# Reading a nanobody interface with a DUF1508 protein

The target, a DUF1508 domain-containing protein from unclassified Candidatus Gracilibacteria, possibly one domain of it: MYKFRVSLSESKYYYFVLFSETGKVVLNSALYRTLQAVRKAMVSVKYNSSDDLKFEKIESNEKYFFTLKAGNDQIIGTSENYDSLKEVEEAIEGFKTNVGNSEVEENFSDKGWFCK

The starting binder, a 119-residue nanobody: EVQLLESGGGLVQPGGSLRLSCAASGRTVRFYVMAWFRQAPGKERELVSEINLFGVLYYADSVKGRFTISRDNSKNTLYLQMNSLKPEDTAVYYCNAVVRESTSVKDYWGQGTLVTVSS

Modelled complex:
Amino acid sequence: MYKFRVSLSESKYYYFVLFSETGKVVLNSALYRTLQAVRKAMVSVKYNSSDDLKFEKIESNEKYFFTLKAGNDQIIGTSENYDSLKEVEEAIEGFKTNVGNSEVEENFSDKGWFCK
Amino acid sequence: EVQLLESGGGLVQPGGSLRLSCAASGRTVRFYVMAWFRQAPGKERELVSEINLFGVLYYADSVKGRFTISRDNSKNTLYLQMNSLKPEDTAVYYCNAVVRESTSVKDYWGQGTLVTVSS
Repeated sequence: MYKFRVSLSESKYYYFVLFSETGKVVLNSALYRTLQAVRKAMVSVKYNSSDDLKFEKIESNEKYFFTLKAGNDQIIGTSENYDSLKEVEEAIEGFKTNVGNSEVEENFSDKGWFCK
Repeated sequence: EVQLLESGGGLVQPGGSLRLSCAASGRTVRFYVMAWFRQAPGKERELVSEINLFGVLYYADSVKGRFTISRDNSKNTLYLQMNSLKPEDTAVYYCNAVVRESTSVKDYWGQGTLVTVSS
């Protein structure tokens, strides 16, 4: 089961990291200014992951990664770096297969510094 | 370690302009966000403007149309051009840089530069 971990930075950016069932990083989110925005982004990840056109595969400095976009073309998150395009494609397929059965863990509180 | 150094603050009359600079030095890292915050006396620090690693810009409503953020990657420097300044813009202005480190983010802050808008 994949897991979203939502965190809050010192400068008050909300963000998530999506982990695989083995604890590997699958997706690092963009930075969001509100809890509502990051929660919508996690919903958007699940919704857009079924659309191949929302994934962009990128090569930079002999490393490969992908981005995932929302319907408004804003980037929701980026993957880790991989050593080949094939590995990126395999990562995308694993993402699409598994993200529907994900959990959410929030490690902060908006109203009292605790969320759970 | 990353170090941020602000400059360009000072005293200016209402309607005037200032250009703030933030020079980044130290460890070579990719910044997810570079931003300007400000803190007026007795108030909480607030976000003024930011630019992310994709070049997407944000401005607080109170400064839209008057302030322009930009970045010069060759000088590793962030700028804030402040036009049509108002007394309400009086604050210490801070540079912020956000770096992704593994599964978390780390904030770097400058020491601040004072902007005073007064007759």

Numbering runs sequentially along each chain rather than following an antibody scheme. The site mixes strand residues, including target Tyr13 and Tyr15, with loop residues, including target Glu10, Ser11, Leu31 and Arg33. All three binder CDR loops and part of the framework touch it.

All structures and binding outcomes here come from prediction, and none from measurement. Each mutant is built on the best design so far, the current lead, and compared with it. Changes are always in the binder, and target residues are labelled as such.

## Asn96 to Trp, Ser104 to Lys, Val105 to Ile

In CDR3, Asn96 grazes target Ser11 and Tyr13, and Ser104 grazes target Tyr15. Val105 packs against target Ser9 and Tyr15, with a backbone hydrogen bond to the latter.

The mutant ranks worse and has no reliable modelled pose. All three side chains grow, so crowding is plausible, but none can be singled out.

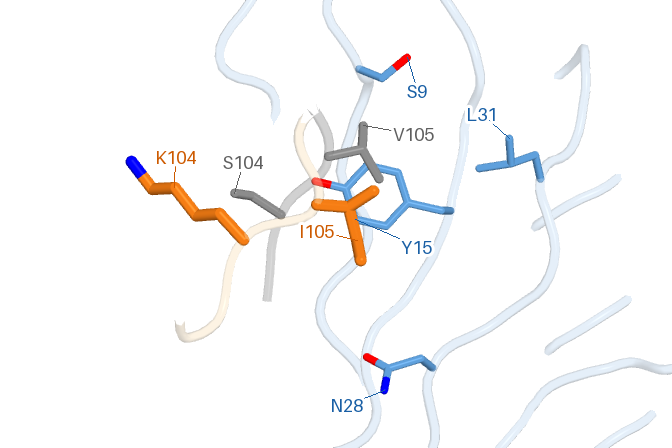
Val105 to Ile and Ser104 to Lys near target Ser9, Tyr15, Asn28 and Leu31, with old side chains gray, new ones orange and target residues blue. Here and below, any dashes link polar atoms that lie close in one sampled model; the text counts only contacts that most of the models share.

## Val33 to Leu, Asp107 to Asn

Val33 in CDR1 rests on target Tyr13 and Leu31. Asp107 in CDR3 hydrogen-bonds to the backbone of target Glu10 and Ser11, and to the Ser11 side chain.

This pair ranks worse, and its placement is too uncertain to read contacts. Leucine may fit poorly, or the neutral amide may accept hydrogen bonds less well than a carboxylate.

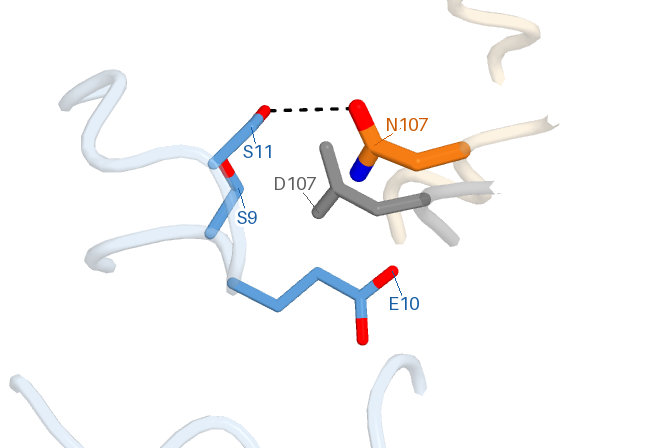
Asp107 to Asn beside target Ser9, Glu10 and Ser11.

## Glu50 to Asp

Glu50 in CDR2 packs against target Tyr13, hydrogen-bonds to it, and forms a salt bridge with target Arg33.

The shorter acid ranks better and becomes the current lead. Asp50 keeps both Tyr13 contacts but loses the salt bridge. Framework Phe37 now reaches target Ser11, while Arg100 loses a hydrogen bond to the backbone of target Ser29. The binder may seat differently, though these contacts do not clearly explain the gain.

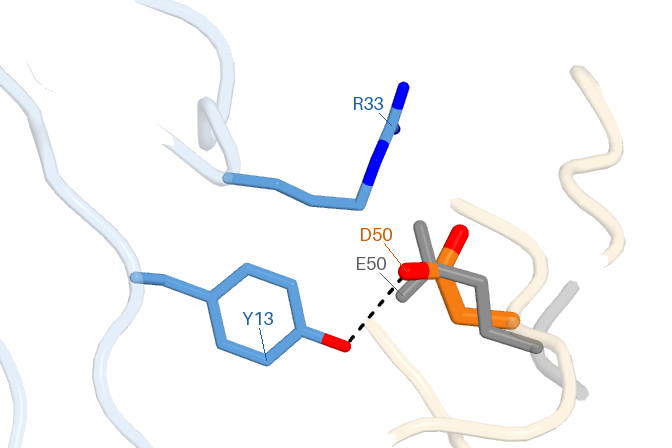
Glu50 to Asp with target Tyr13 and Arg33.

## Val33 to Ile, Asn52 to Asp, Asp107 to Glu

Val33 lies against target Tyr13 and Leu31, Asn52 in CDR2 has no stable partner, and Asp107 holds the target Glu10–Ser11 loop.

Together the changes rank better, and all carry forward. Ile33 keeps the same partners, Asp52 still has none, and Glu107 adds a hydrogen bond to target Ser9. Arg100 gains contacts with target Tyr15 and the backbone of target Phe16 and Ser29, while binder Tyr32 leaves target Leu31. The added hydrogen bonds may help, but the credit cannot be divided.

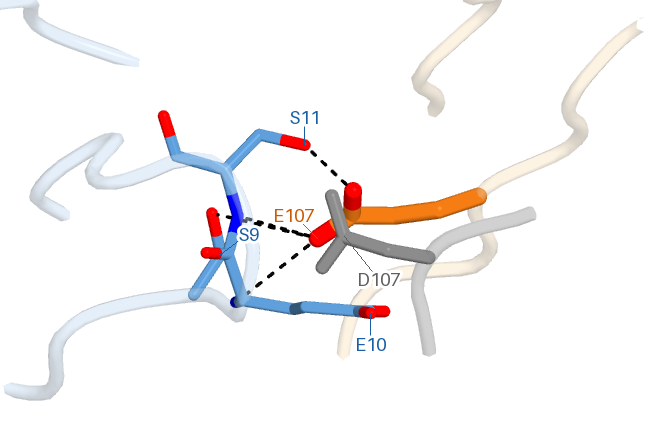
Asp107 to Glu beside target Ser9, Glu10 and Ser11.

## Tyr58 to Glu

Tyr58 in CDR2 leans on target Arg33.

Glutamate ranks better and joins the current lead. It touches target Arg33 and Phe114, and framework Phe37, Glu46 and Leu47 all gain contact with target Trp113. Glu58 makes no salt bridge, so the benefit may come from this wider packing, perhaps helped by negative charge near the arginine.

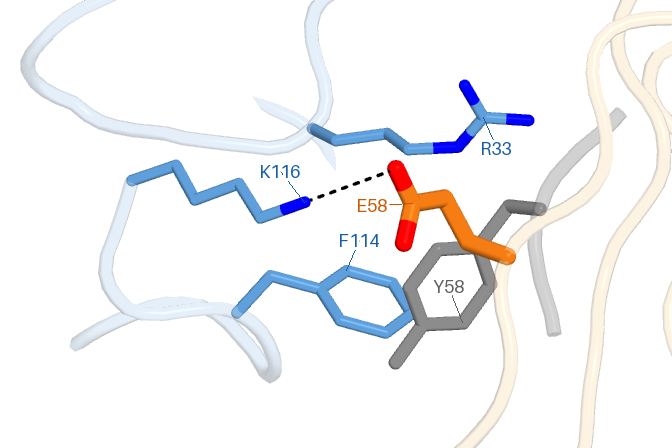
Tyr58 to Glu with target Arg33, Phe114 and Lys116.

## Glu107 to Thr

Glu107 hydrogen-bonds to target Ser9, Ser11 and the Glu10–Ser11 backbone, despite lying near the like charge of Glu10.

With threonine the design ranks far worse. Thr107 only grazes Ser11, and the framework loses target Trp113. The carboxylate's hydrogen bonds apparently outweigh any repulsion from Glu10.

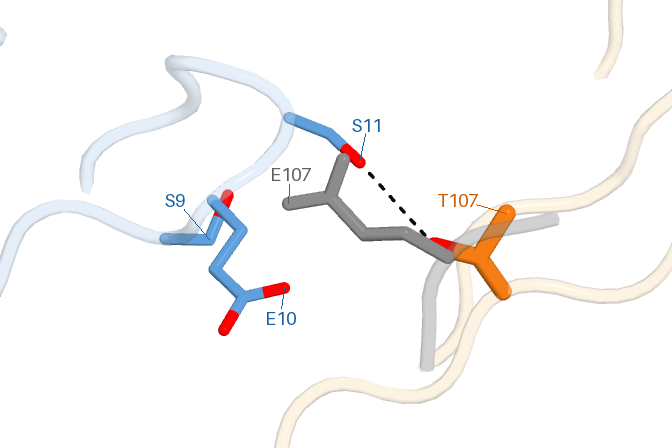
Glu107 to Thr beside target Ser9, Glu10 and Ser11.

## Phe54 to Val

In the current lead, Phe54 of CDR2 only brushes target Gln74.

The ranking is essentially unchanged, and Phe54 stays. Val54 has no lasting contact, which suggests the ring contributes little here.

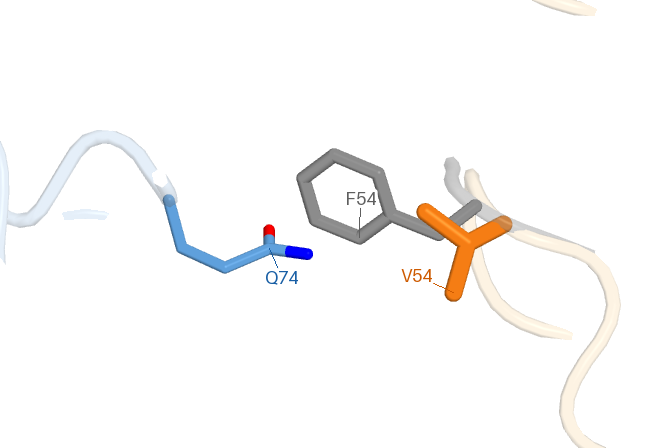
Phe54 to Val near target Gln74.

## Arg100 to Met, Thr103 to Gly

Arg100 in CDR3 packs against target Tyr15 and Leu31 and hydrogen-bonds to target Ser29, including its backbone. Thr103 contacts target Val17 and Val25.

This mutant ranks far worse, with no dependable pose. Methionine cannot supply arginine's hydrogen bonds, and glycine removes packing and may loosen the loop. Either could be responsible.

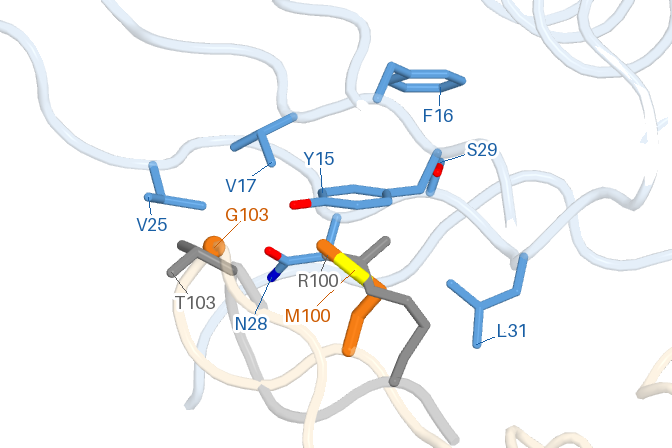
Arg100 to Met and Thr103 to Gly among target Tyr15, Val17, Val25, Ser29 and Leu31.

## Asp52 to Gly, Tyr59 to Phe, Thr103 to Ser

Asp52 now forms a salt bridge with target Arg33. Tyr59 in CDR2 skims target Phe114, and Thr103 sits on target Val17 and Val25.

The combination ranks worse. Gly52 and Phe59 have no steady partners, and the framework leaves target Trp113. Ser103 touches target Val17 and Phe19 and makes a backbone hydrogen bond to target Asn28. The lost salt bridge is a plausible cause, though it is not tested alone.

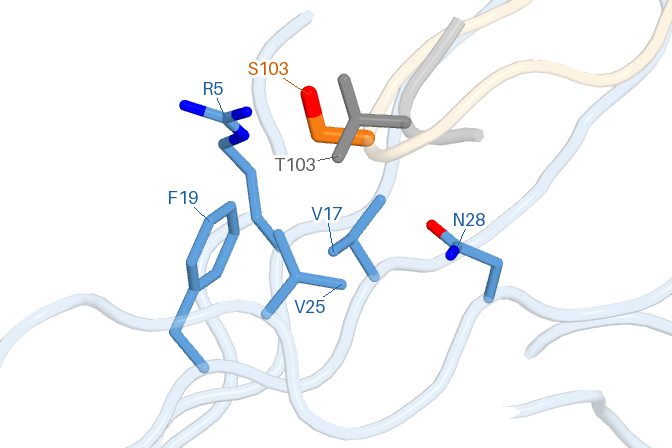
Thr103 to Ser near target Val17, Phe19, Val25 and Asn28.

## Val98 to Ser, Glu107 to Asp

Val98 in CDR3 packs against target Tyr13, and Glu107 hydrogen-bonds along target Ser9 to Ser11.

The pair ranks better and gives a new current lead. Ser98 touches the target only lightly, and Asp107 keeps just its hydrogen bond to Ser11 and its contact with Glu10. However, Asn96 now hydrogen-bonds to target Ser11, and Val105 reaches target Leu31. Smaller side chains may let CDR3 settle differently, but neither change is isolated.

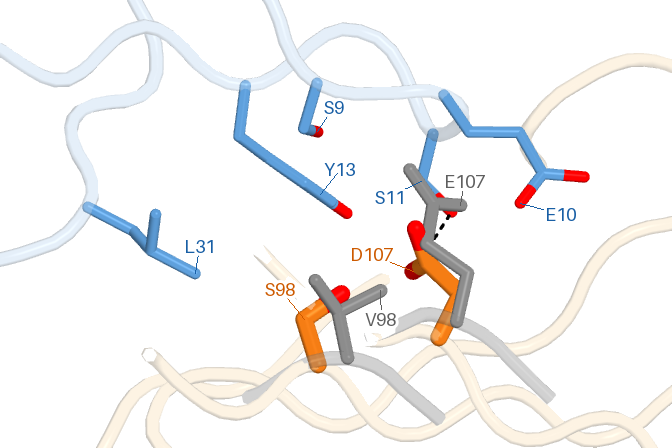
Glu107 to Asp and Val98 to Ser near target Ser9, Glu10, Ser11, Tyr13 and Leu31.

## Asp50 to Ser, Phe54 to Trp

Asp50 by now both hydrogen-bonds to target Tyr13 and forms a salt bridge with target Arg33. Phe54 packs against target Gln74.

The result ranks far worse. Ser50 merely grazes Tyr13, and framework contacts with target Trp113 and Phe114 are lost. Trp54 adds target Ile75, and Glu58 pairs with Arg33, but these evidently do not compensate. Losing the acid at 50 is the likelier cause, although tryptophan's bulk could contribute.

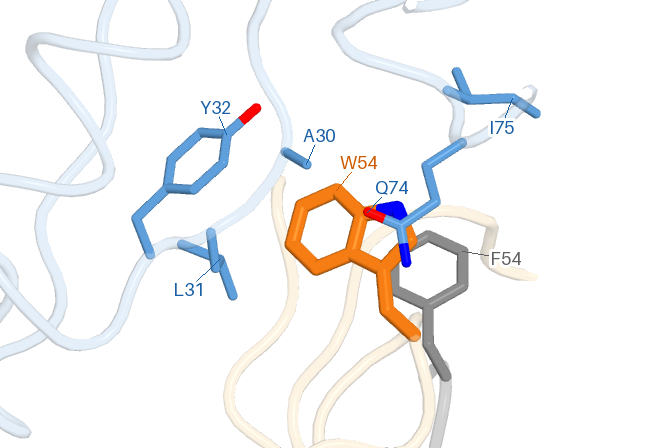
Phe54 to Trp near target Leu31, Gln74 and Ile75.

## Glu58 to Asp, Arg100 to Phe, Ser102 to Thr

Glu58 touches target Arg33 and Phe114. Arg100 lies against target Tyr15, Asn28 and Leu31 and hydrogen-bonds to the target Ser29 backbone. Ser102 in CDR3 hydrogen-bonds to target Glu80 and, through its backbone, to Asn28.

These changes rank far worse. Asp58 gains a salt bridge with Arg33 but loses Phe114. Phe100 packs without hydrogen bonding, Thr102 loses both its hydrogen bonds, and framework packing recedes. Several losses probably add up.

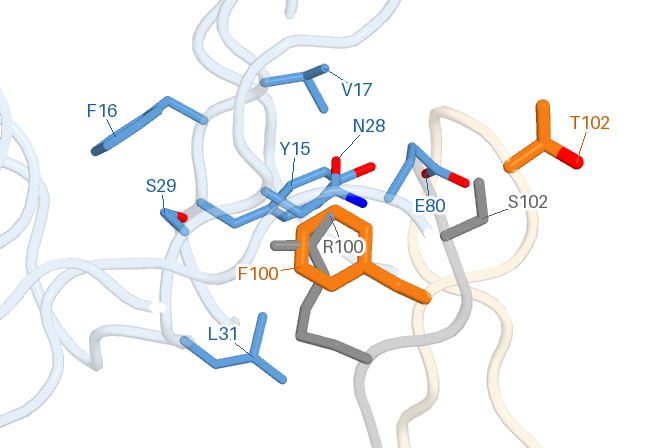
Arg100 to Phe and Ser102 to Thr near target Tyr15, Asn28, Ser29 and Glu80.

## Val56 to Ala, Ser98 to His

Val56 in CDR2 makes a backbone hydrogen bond to target Arg33. Ser98 lightly touches target Ser11, Tyr13 and Leu31.

The mutant ranks worse. Ala56 keeps its bond, while His98 packs against all three neighbours and hydrogen-bonds to Ser11. The contacts do not explain the decline, though histidine may be too large here.

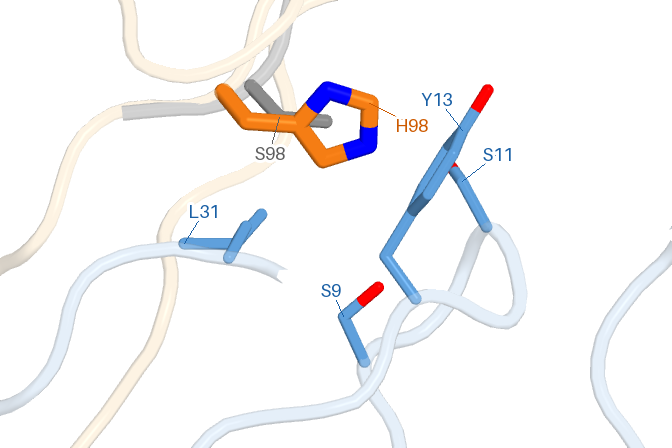
Ser98 to His among target Ser9, Ser11, Tyr13 and Leu31.

## Arg100 to Lys, Ser102 to Lys

Arg100 spans target Tyr15, Asn28, Leu31 and the Ser29 backbone, while Ser102 links target Asn28 and Glu80.

Two lysines rank worse. Lys100 keeps the Ser29 hydrogen bond but loses Asn28. Lys102 touches Glu80 without a salt bridge and trades serine's hydrogen bonds for one to the target Ser79 backbone. Retaining charge at 100 is not enough in this pairing, and either change may bear the cost.

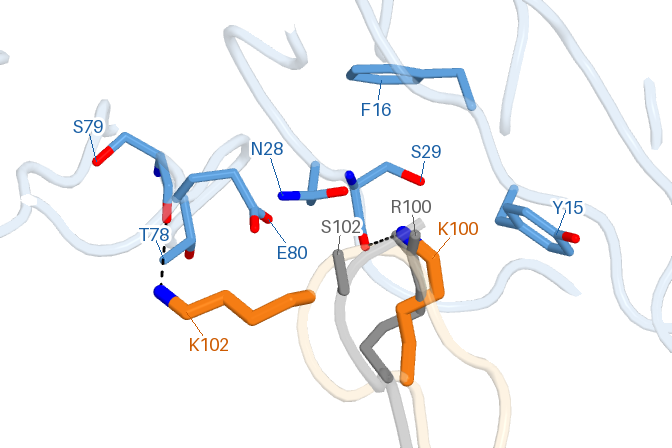
Arg100 to Lys and Ser102 to Lys near target Tyr15, Asn28, Ser29, Ser79 and Glu80.

## Tyr32 to Ser

Binder Tyr32 in CDR1 rests on target Ala30 and Leu31.

Serine ranks about level, so tyrosine remains. Ser32 still touches Leu31, suggesting that the ring and its Ala30 contact are dispensable.

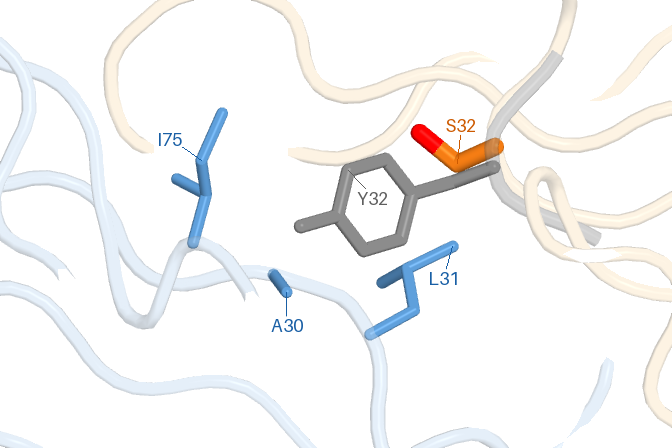
Tyr32 to Ser near target Ala30, Leu31 and Ile75.

## Arg100 to Leu

Arg100 combines packing against target Tyr15, Asn28 and Leu31 with a hydrogen bond to the target Ser29 backbone.

This single change ranks far worse. Leu100 touches Tyr15, Asn28 and Ser29 but loses Leu31 and the hydrogen bond. Together with the methionine, phenylalanine and lysine mutants, this suggests the position needs a long side chain ending in a hydrogen-bond donor.

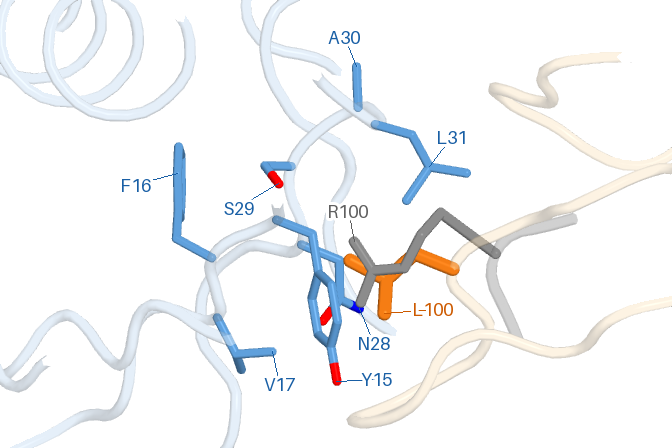
Arg100 to Leu among target Tyr15, Asn28, Ser29 and Leu31.

## Asp52 to Tyr

Asp52 packs against target Arg33 and forms a salt bridge with it.

Tyrosine ranks far worse. It hydrogen-bonds to the Arg33 backbone, but the salt bridge disappears, as does Phe37 and Leu47 packing on target Trp113. As with glycine, removing the charge may unsettle this side of the interface.

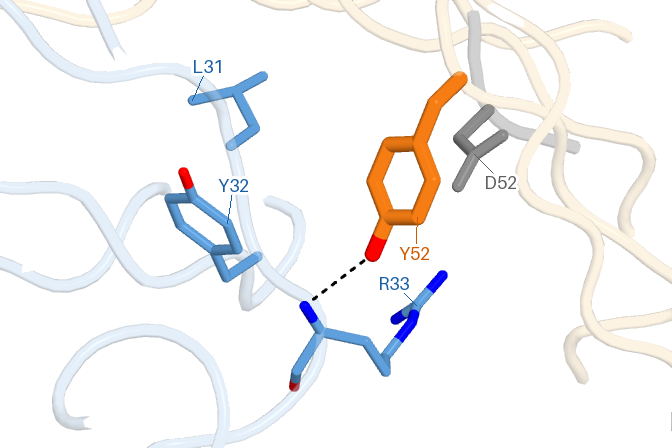
Asp52 to Tyr near target Leu31, Tyr32 and Arg33.

## Ser102 to Arg, Asp107 to Leu

Ser102 hydrogen-bonds to target Asn28 and Glu80. Asp107 touches target Glu10 and hydrogen-bonds to target Ser11.

The double mutant ranks far worse. Arg102 reaches target Phe65, Ser79 and Asn81 instead of serine's partners. Leu107 only packs against Ser11, and Asn96 loses its hydrogen bond there too. This fits a preference for an acid at 107, though Arg102 may share the blame.

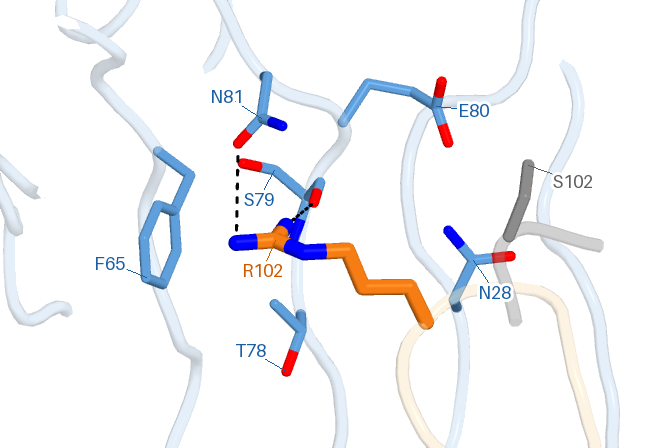
Ser102 to Arg near target Asn28, Phe65, Ser79, Glu80 and Asn81.

## Asp50 to Gln, Asn96 to His

Asp50 engages target Tyr13 and Arg33, and Asn96 hydrogen-bonds to target Ser11.

The design ranks far worse. Gln50 and His96 keep the hydrogen bonds to Tyr13 and Ser11, but positions 50, 52 and 56 all lose Arg33. A longer, neutral residue at 50 may disrupt that whole cluster, although His96 cannot be excluded.

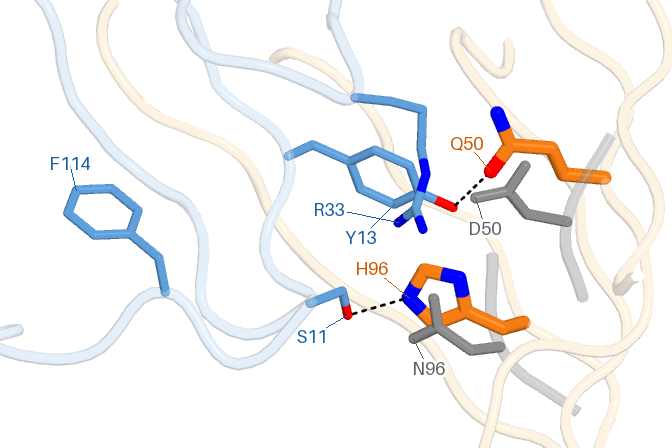
Asp50 to Gln and Asn96 to His with target Ser11, Tyr13, Arg33 and Phe114.

## The resulting design

The best design overall is the lead produced by Val98 to Ser and Glu107 to Asp: EVQLLESGGGLVQPGGSLRLSCAASGRTVRFYIMAWFRQAPGKERELVSDIDLFGVLEYADSVKGRFTISRDNSKNTLYLQMNSLKPEDTAVYYCNASVRESTSVKDYWGQGTLVTVSS

It carries Ile33, Asp50, Asp52, Glu58 and Ser98, with position 107 back at its original aspartate. It ranks far better than the start, and its interface is predicted with confidence.

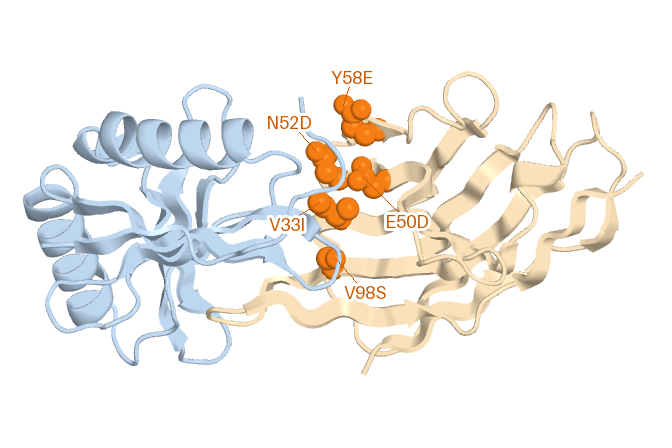
The whole complex, with the target pale blue, the binder pale orange and side chains that differ from the start as orange spheres.

## What this target wants from a binder

The predictions favor an acidic CDR2 around target Arg33. Asp50 and Asp52 form the salt bridges, Asp50 also holds target Tyr13, and Glu58 reaches target Phe114. Framework Phe37 and Leu47 pack against target Trp113, a contact lost in many poorly ranked mutants.

In CDR3, they favor arginine at 100, lying across target Tyr15 and bonding to the target Ser29 backbone, and aspartate or glutamate at 107 for the target Glu10–Ser11 loop. With less certainty, since these were changed only in combination, they favor compact polar residues at 96, 98 and 102, and beta-branched residues at 33, 103 and 105 against the target's aromatic and aliphatic side chains. The rings at binder positions 32 and 54 appear optional.

The predictions argue against neutral residues at 50, 52 or 107, hydrophobic replacements for Arg100, and added bulk at the compact CDR3 positions, even when it brings new contacts.